Swapping side chains on a nanobody against a carbohydrate-binding module

The target is a carbohydrate-binding module family 20 domain-containing protein from Gammaproteobacteria, possibly just one domain of it.

Target sequence: ISFSCYNGYTTLGQSVYAVGSVAQLGNWAVESAVKLDPSQYPTWSATITVPAQQDVEWKCIKRDESDPTANLVWQSGSNNQFNSDNQTTTQGSF

Starting nanobody, numbered sequentially along the chain: QVQLQESGGGLVQAGGSLRLSCAASGRTISDLMIGWFRQAPGKEREFVATVMIALGITVYADFVKGRFTLSRDNAKNMVYLQMNSLKPEDTAVYYCGASEKLYGSSRPEAYDYWGQGTQVTVSS

Backbone model:
């Protein structure tokens, strides 16, 4: 599944991560979130393997690379959602 | 300053139910990460569940397997843990913890405020 977070404007040492309802997305713990790739900055993306046949909820976050509790910013609004059987991409935005 | 007080513990037979309450004061529960932990004698505090009300996020430990449900009453500033299908292994002191930072953490170290605990005993 390709995860994308739009409008991921960050400061030096801060990155965008995906965090969500499955273990592969850290079970909502920011310290266990998956770091995304900024090569299309300010869109951050990564391919992350998730369990098959599952509804997944997730959010984009910004946090410091060295301290998962520093400069923490959550995507506002409702959780992003997808079903791992029906979709190959999923998106969120700041 | 956040203050927490647990209640609702007691003795119950295996298969039974209890509802634990965590009464908060000093801050609205809507601004907090509020978690439930448990500790059996000789063991470390174990994560049970947490909620971040502002974000609409609730997390349960794997061992819960749908048996426990978090809920809240914002007007009373209370968080509840409904425990169903209780097993002798669930016997422990249950604590509620809170943090003003919304980390989503299952680690006790992420929680700055704690209640006194309430004993849950499940007999076979």
């Amino acid at each position: 599944i390709s995860f994308s977070c739009y409008n991921g404007y960050t400061t030096l040492g801060q990155s965008v991560y995906a965090v969500g309802s499955v273990a592969q997305l850290g079970n909502w713990a920011v310290e266990s979130a998956v770091k995304l790739d900024p090569s299309q900055y300010p869109t951050w993306s990564a391919t992350i393997t998730v369990p098959a046949q599952q509804d997944v909820e997730w959010k984009c976050i910004k946090r410091d690379e060295s301290d998962p509790t520093a400069n923490l910013v959550w995507q506002s609004g409702s959780n992003n959602q997808f079903n791992s059987d029906n979709q190959t991409t999923t998106q969120g935005s700041f | 300053q956040v203050q927490l007080q647990e209640s609702g513990g007691g003795l119950v037979q295996a298969g039974g139910s209890l509802r634990l309450s965590c009464a908060a004061s000093g801050r609205t529960i809507s601004d907090l990460m509020i978690g439930w932990f448990r500790q059996a004698p000789g063991k470390e505090r174990e994560f049970v569940a947490t909620v971040m009300i502002a974000l609409g996020i609730t997390v349960y430990a794997d061992f819960v397997k749908g048996r426990f449900t978090l809920s809240r009453d914002n007007a009373k500033n209370m968080v509840y843990l409904q425990m169903n299908s209780l097993k002798p292994e669930d016997t422990a002191v249950y604590y509620c913890g809170a943090s003003e930072k919304l980390y989503g953490s299952s680690r006790p170290e992420a929680y700055d405020y704690w209640g006194q605990g309430t004993q849950v005993t499940v007999s076979s």

Every structure and outcome here is a computed prediction, and none is a laboratory measurement.

What does L55→R in the binder's CDR2 loop do? Result: computed binding goes down sharply. The leucine rests against target W74, while the mutant has no reliable placement on the target. A charged side chain probably suits this aromatic contact poorly.

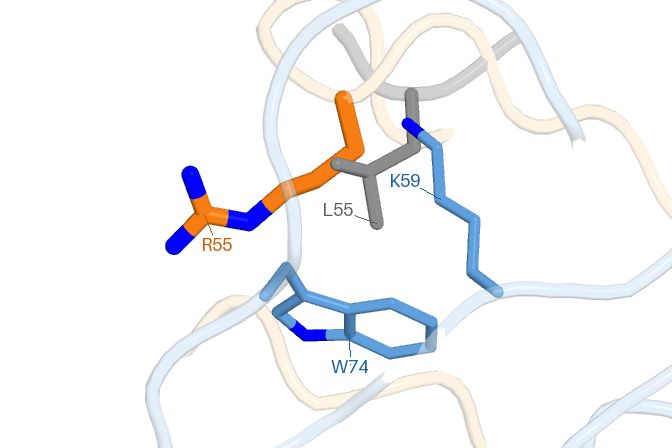
L55→R near target K59 and W74, with the old side chain gray, the new one orange and target residues blue. These views use one predicted model apiece and draw its polar contacts as dashes; the text counts only contacts that most of the models share.

How does G104→I in the binder's CDR3 loop fare? Result: the mutant is expected to be a much weaker binder. The glycine only grazes target N27, W28 and A29, and isoleucine leaves the complex uncertain. There may be little room for a side chain here.

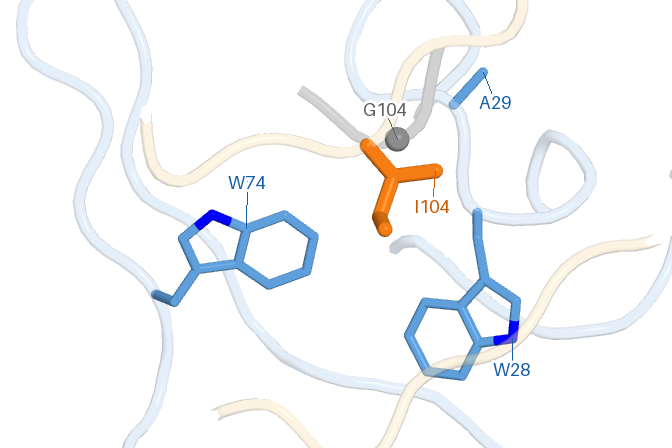
G104→I near target W28, A29 and W74.

What follows from M52→Y in CDR2? Result: computed binding goes far down. Methionine lies against target W74, but with tyrosine no dependable arrangement emerges. A rigid ring may not fit where the flexible chain does.

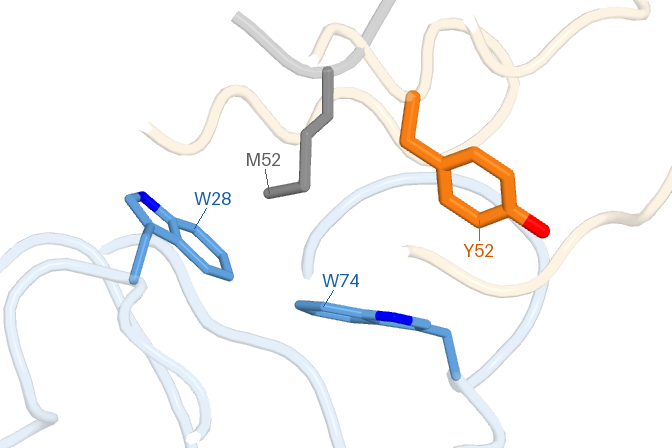
M52→Y beside target W28 and W74.

What happens with Y103→F + G104→T in CDR3? Result: computed binding goes down. Phenylalanine still contacts target V30 and T69, but the backbone hydrogen bond from position 103 to V30 disappears. Threonine presses on target W28 and hydrogen-bonds to its backbone, apparently without making up the loss. Neither swap can be blamed separately.

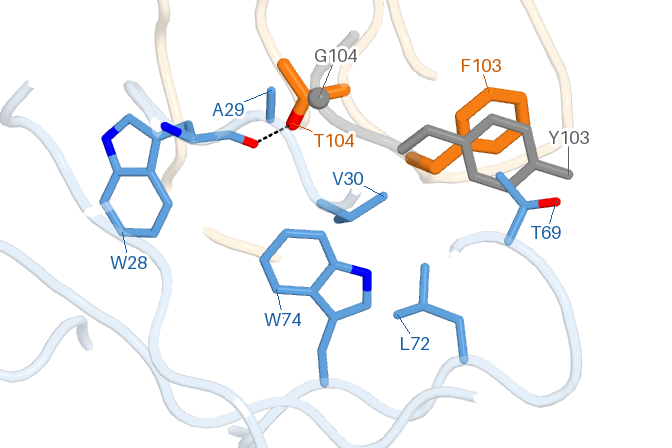
Y103→F + G104→T among target W28, A29, V30, T69, L72 and W74.

How does A110→Y in CDR3 change things? Result: computed binding goes up, and this mutant becomes the running best. Alanine makes no lasting contact, whereas tyrosine reaches target E31 and T69. Binder S105 also gains a hydrogen bond to E31, though binder I57 leaves target K59. The ring seems to extend the interface onto unused surface.

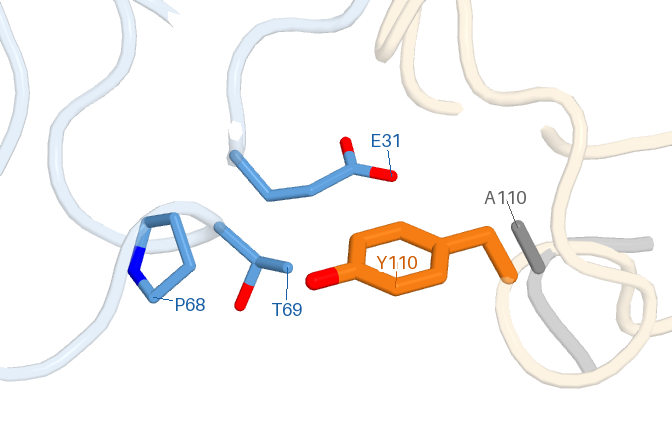
A110→Y near target E31, P68 and T69.

What comes of R107→K in CDR3? Result: computed binding is essentially unchanged, so the running best keeps arginine. Both side chains are positive and only brush target E31, which suggests that little depends on the choice.

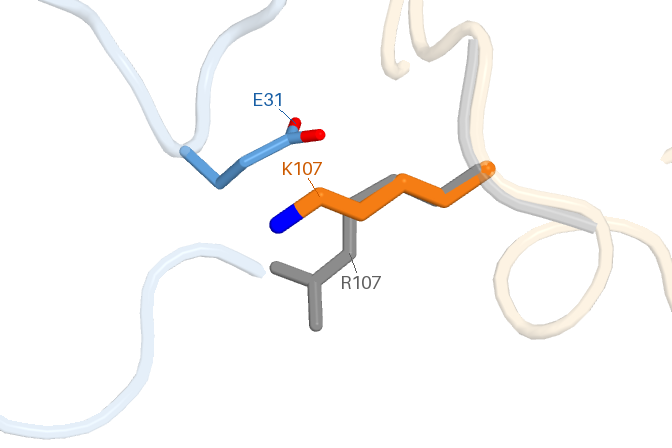
R107→K beside target E31.

What is the effect of Y110→I? Result: this is expected to be a weaker binder than the running best. Tyrosine's contacts with target E31 and T69 vanish, and isoleucine finds no steady replacement, probably because it is too short.

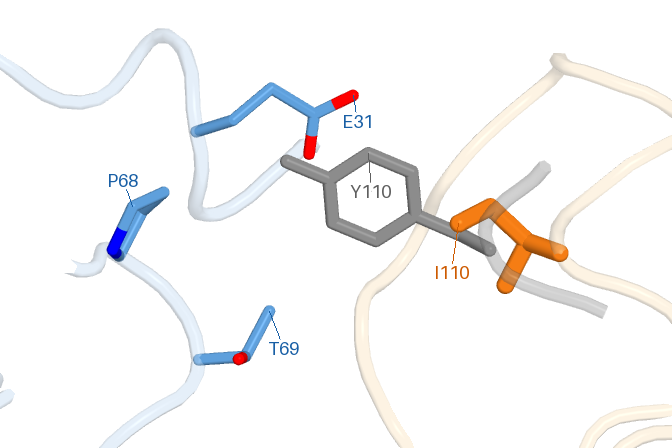
Y110→I near target E31, P68 and T69.

How does Y103→Q fare? Result: computed binding goes down. Glutamine keeps the backbone bond to target V30 and the contact with T69, but gives up tyrosine's packing against V30 and L72. Binder Y110 also slips off T69. A polar amide may be a poor match for this largely nonpolar patch.

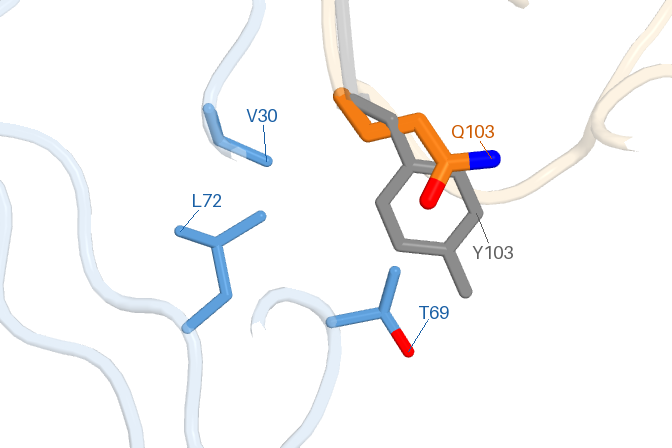
Y103→Q among target V30, T69 and L72.

What does I57→G in CDR2 do? Result: a much weaker binder is expected. Isoleucine touches both W28 and W74 of the target, and without it the nanobody has no convincing position. Its hydrophobic bulk probably helps anchor the loop on the tryptophans.

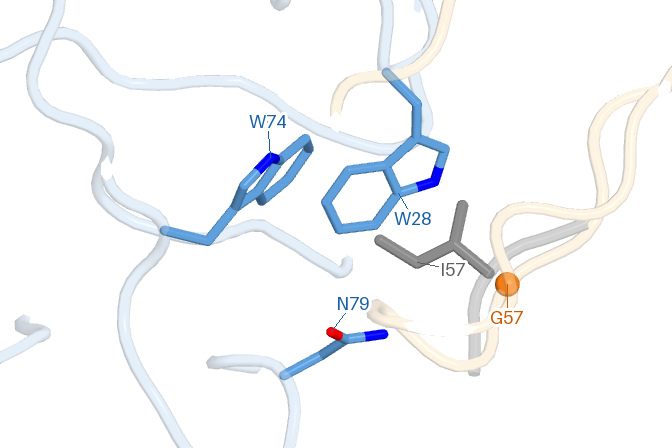
I57→G laid onto the earlier design's pose, near target W28, W74 and N79.

What happens with Y110→V? Result: computed binding goes down. Like isoleucine, valine fails to hold tyrosine's contacts with target E31 and T69. Being hydrophobic appears insufficient here without the ring's reach.

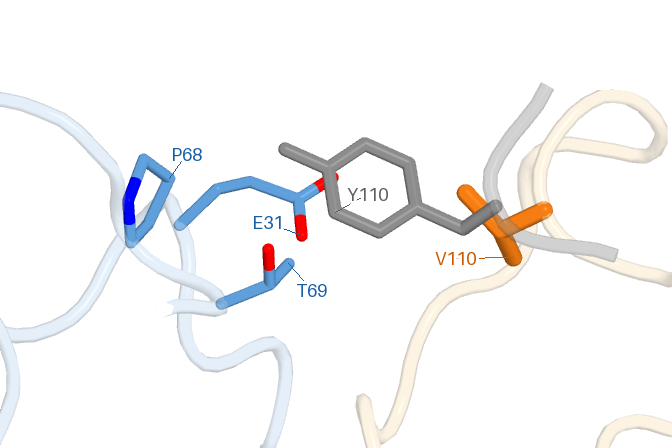
Y110→V near target E31, P68 and T69.

What follows from G104→Q + R107→Y? Result: computed binding goes down steeply. Glutamine packs against target W28 and W74, while position 107 still only skims E31. Meanwhile binder Y103 loses its backbone bond and packing with target V30, and binder S105 loses its bond to E31. Bulk at 104 may displace the loop, although the swaps are not separated.

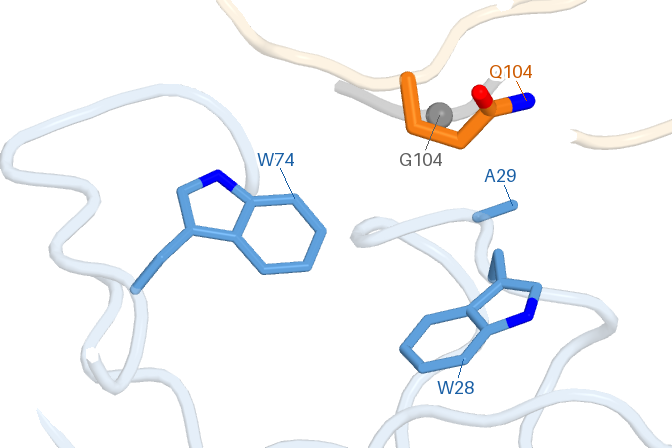
G104→Q near target W28, A29 and W74.

How does Y103→G + R107→K fare? Result: this mutant is expected to be a stronger binder, and both swaps enter the running best. Glycine gives up the packing on target V30, T69 and L72 but keeps the backbone bond to V30, and binder K101 now meets T69. Position 107 remains marginal to target E31. Since R107→K alone makes no real difference, the glycine is the likelier cause, perhaps by letting the loop settle differently.

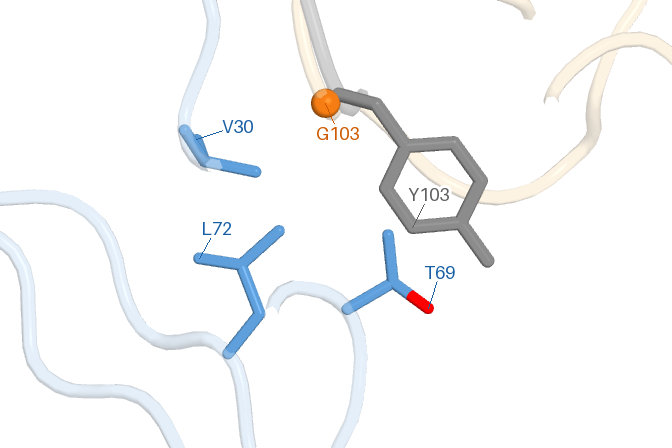
Y103→G among target V30, T69 and L72.

What comes of L55→I? Result: computed binding goes down a long way. Isoleucine still touches target W74, and binder I57 regains target K59, while binder K101 loses T69. These shifts do not readily explain so large a drop, though leucine's exact shape may matter.

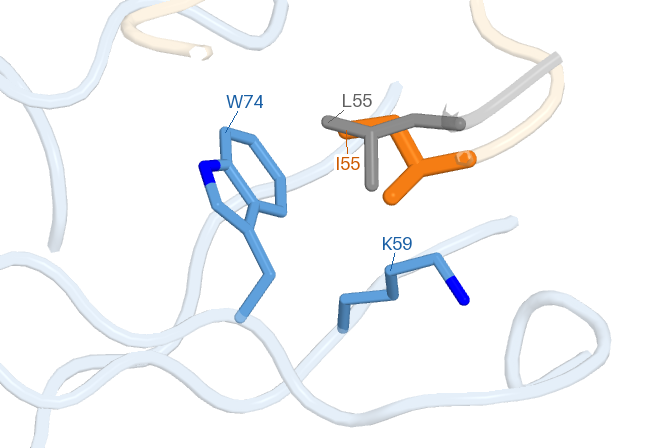
L55→I near target K59 and W74.

What does L102→M in CDR3 do? Result: the mutant is expected to be a far weaker binder. Methionine keeps the backbone hydrogen bond to target W74 and adds packing on it, while binder K101 comes away from target T69. The contacts leave the size of the loss unexplained, and the added contact does not mean a better design.

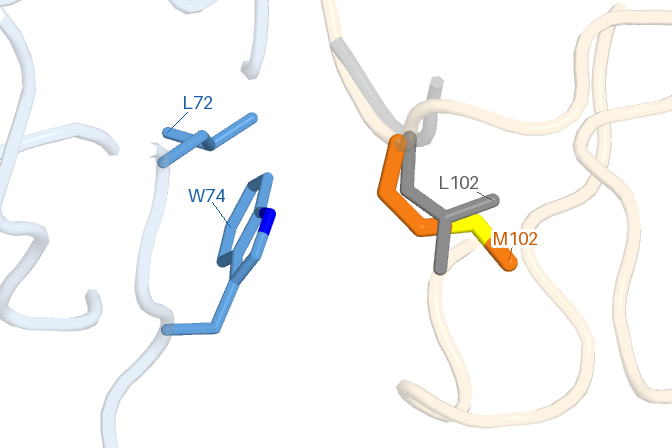
L102→M near target L72 and W74.

What is the effect of G104→R? Result: computed binding goes down heavily. Glycine sits lightly by target N27, W28 and A29, whereas arginine yields no trustworthy complex. Every mutant with a side chain here has lost ground, suggesting a need for glycine's small size or backbone freedom.

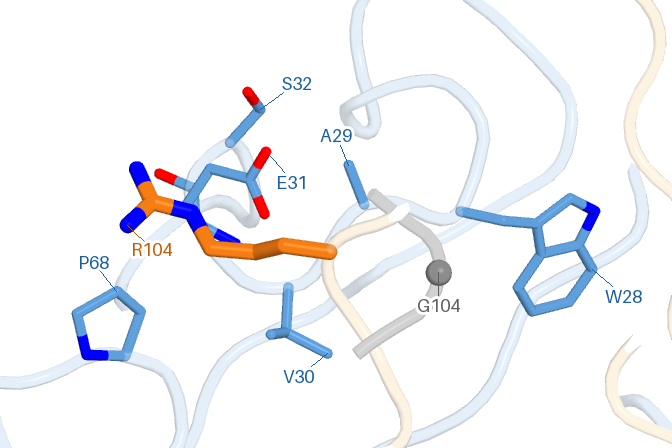
G104→R laid onto the earlier design's pose, near target W28, A29, V30, E31, S32 and P68.

How does L55→V change things? Result: a much weaker binder is expected. Leucine's contact with target W74 gives way to an uncertain placement. With arginine and isoleucine also faring badly, the site seems to need leucine's particular length and branching as well as its nonpolar character.

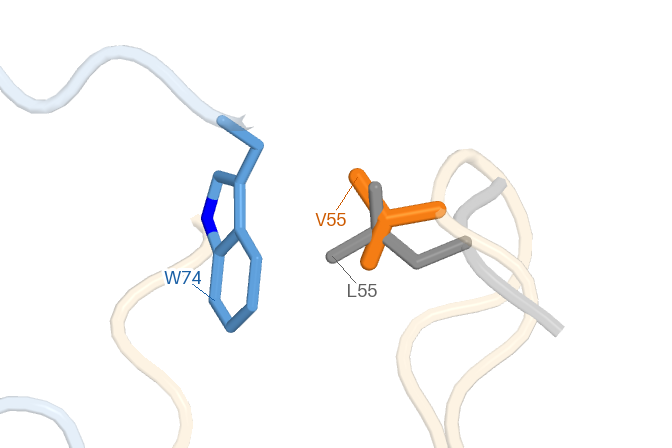
L55→V beside target W74.

What happens with G103→Y + S105→T? Result: computed binding goes down. Tyrosine keeps the backbone bond to target V30 and again covers V30, T69 and L72, while threonine preserves the hydrogen bond to target E31. Binder G104 gains a backbone bond to target A29, but binder K101 loses T69. Tyrosine may hinder that lysine, although the threonine could share the blame.

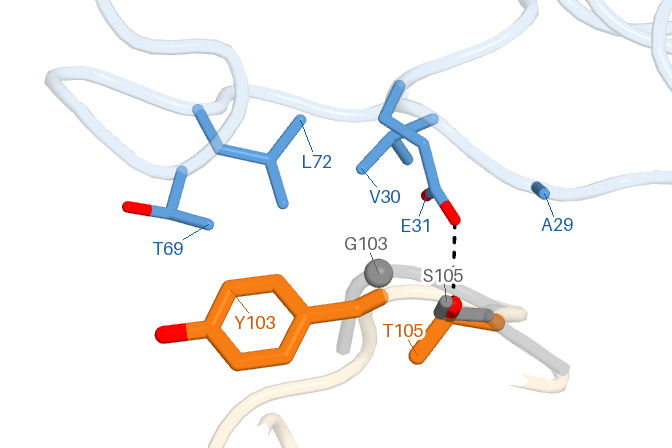
G103→Y + S105→T among target A29, V30, E31, T69 and L72.

What follows from G103→L? Result: computed binding goes up, making this mutant the running best. Leucine retains the backbone bond to target V30 and adds packing on V30 and T69. Binder K101 moves from simply touching T69 to hydrogen-bonding with it, including with its backbone. Leucine plausibly supplies nonpolar contact without tyrosine's bulk or glutamine's polarity.

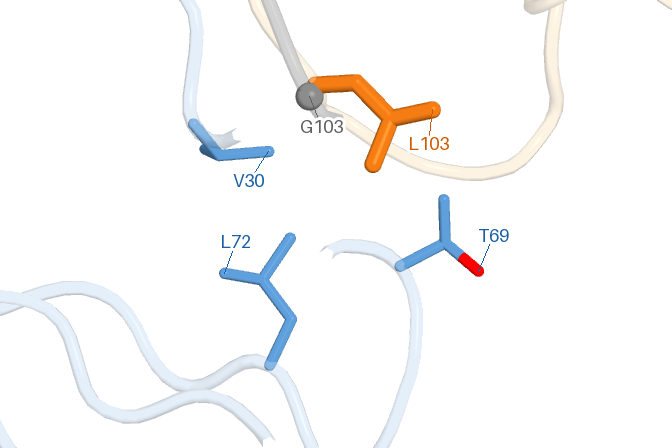
G103→L among target V30, T69 and L72.

How does M52→R fare? Result: computed binding goes down sharply. Methionine packs against target W74, and arginine, like tyrosine, leaves no credible docked arrangement. The site seems to prefer a slim, uncharged chain.

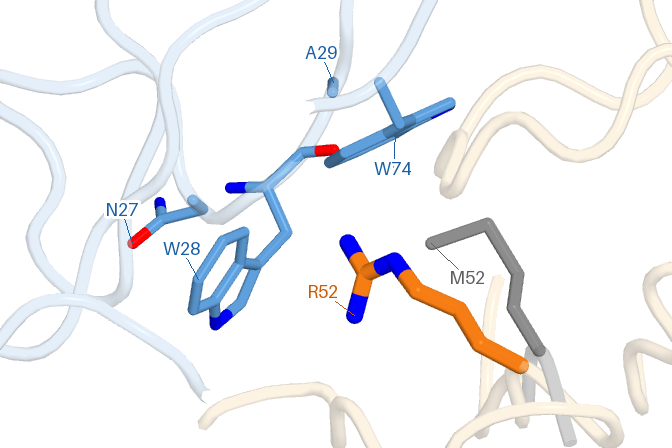
M52→R laid onto the earlier design's pose, near target N27, W28, A29 and W74.

The best design overall carries Y103→L + R107→K + A110→Y. Its interface is predicted with confidence, and it is expected to be a much stronger binder than the starting nanobody.

Final sequence: QVQLQESGGGLVQAGGSLRLSCAASGRTISDLMIGWFRQAPGKEREFVATVMIALGITVYADFVKGRFTLSRDNAKNMVYLQMNSLKPEDTAVYYCGASEKLLGSSKPEYYDYWGQGTQVTVSS

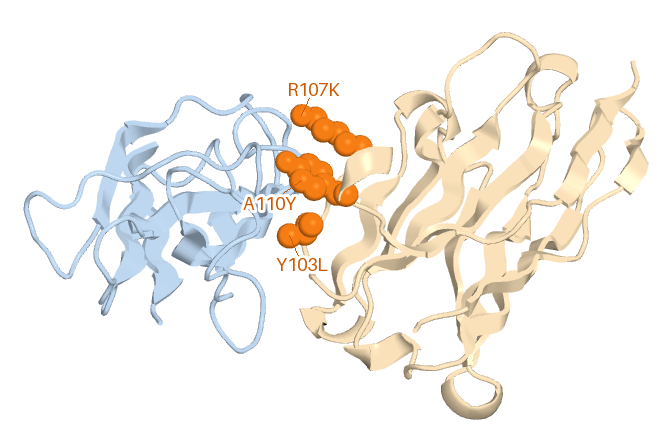
The whole final complex, with the target pale blue, the binder pale orange and the side chains that differ from the start as orange spheres.

The predictions favor a binder that covers the target's two exposed tryptophans with well-fitted nonpolar side chains. In CDR2, M52 and L55 meet W74, I57 meets both W28 and W74, and V59, never varied, meets W28. In CDR3, they favor leucine at 102, whose backbone bonds to W74, and glycine at 104.

At target V30, E31 and T69, they favor a mix of packing and hydrogen bonds. Binder position 103 does best with leucine, keeping its backbone bond to V30, and position 110 with a tyrosine that reaches E31 and T69. Binder K101 and S105 provide polar partners for T69 and E31 respectively, while 107 accepts arginine or lysine.

The predictions argue against arginine at binder positions 52 or 55, tyrosine at 52, removing the side chain at 57, adding one at 104, glutamine at 103 and short side chains at 110. Even mild swaps near target W74, such as L55→I and L102→M, carry a large predicted cost.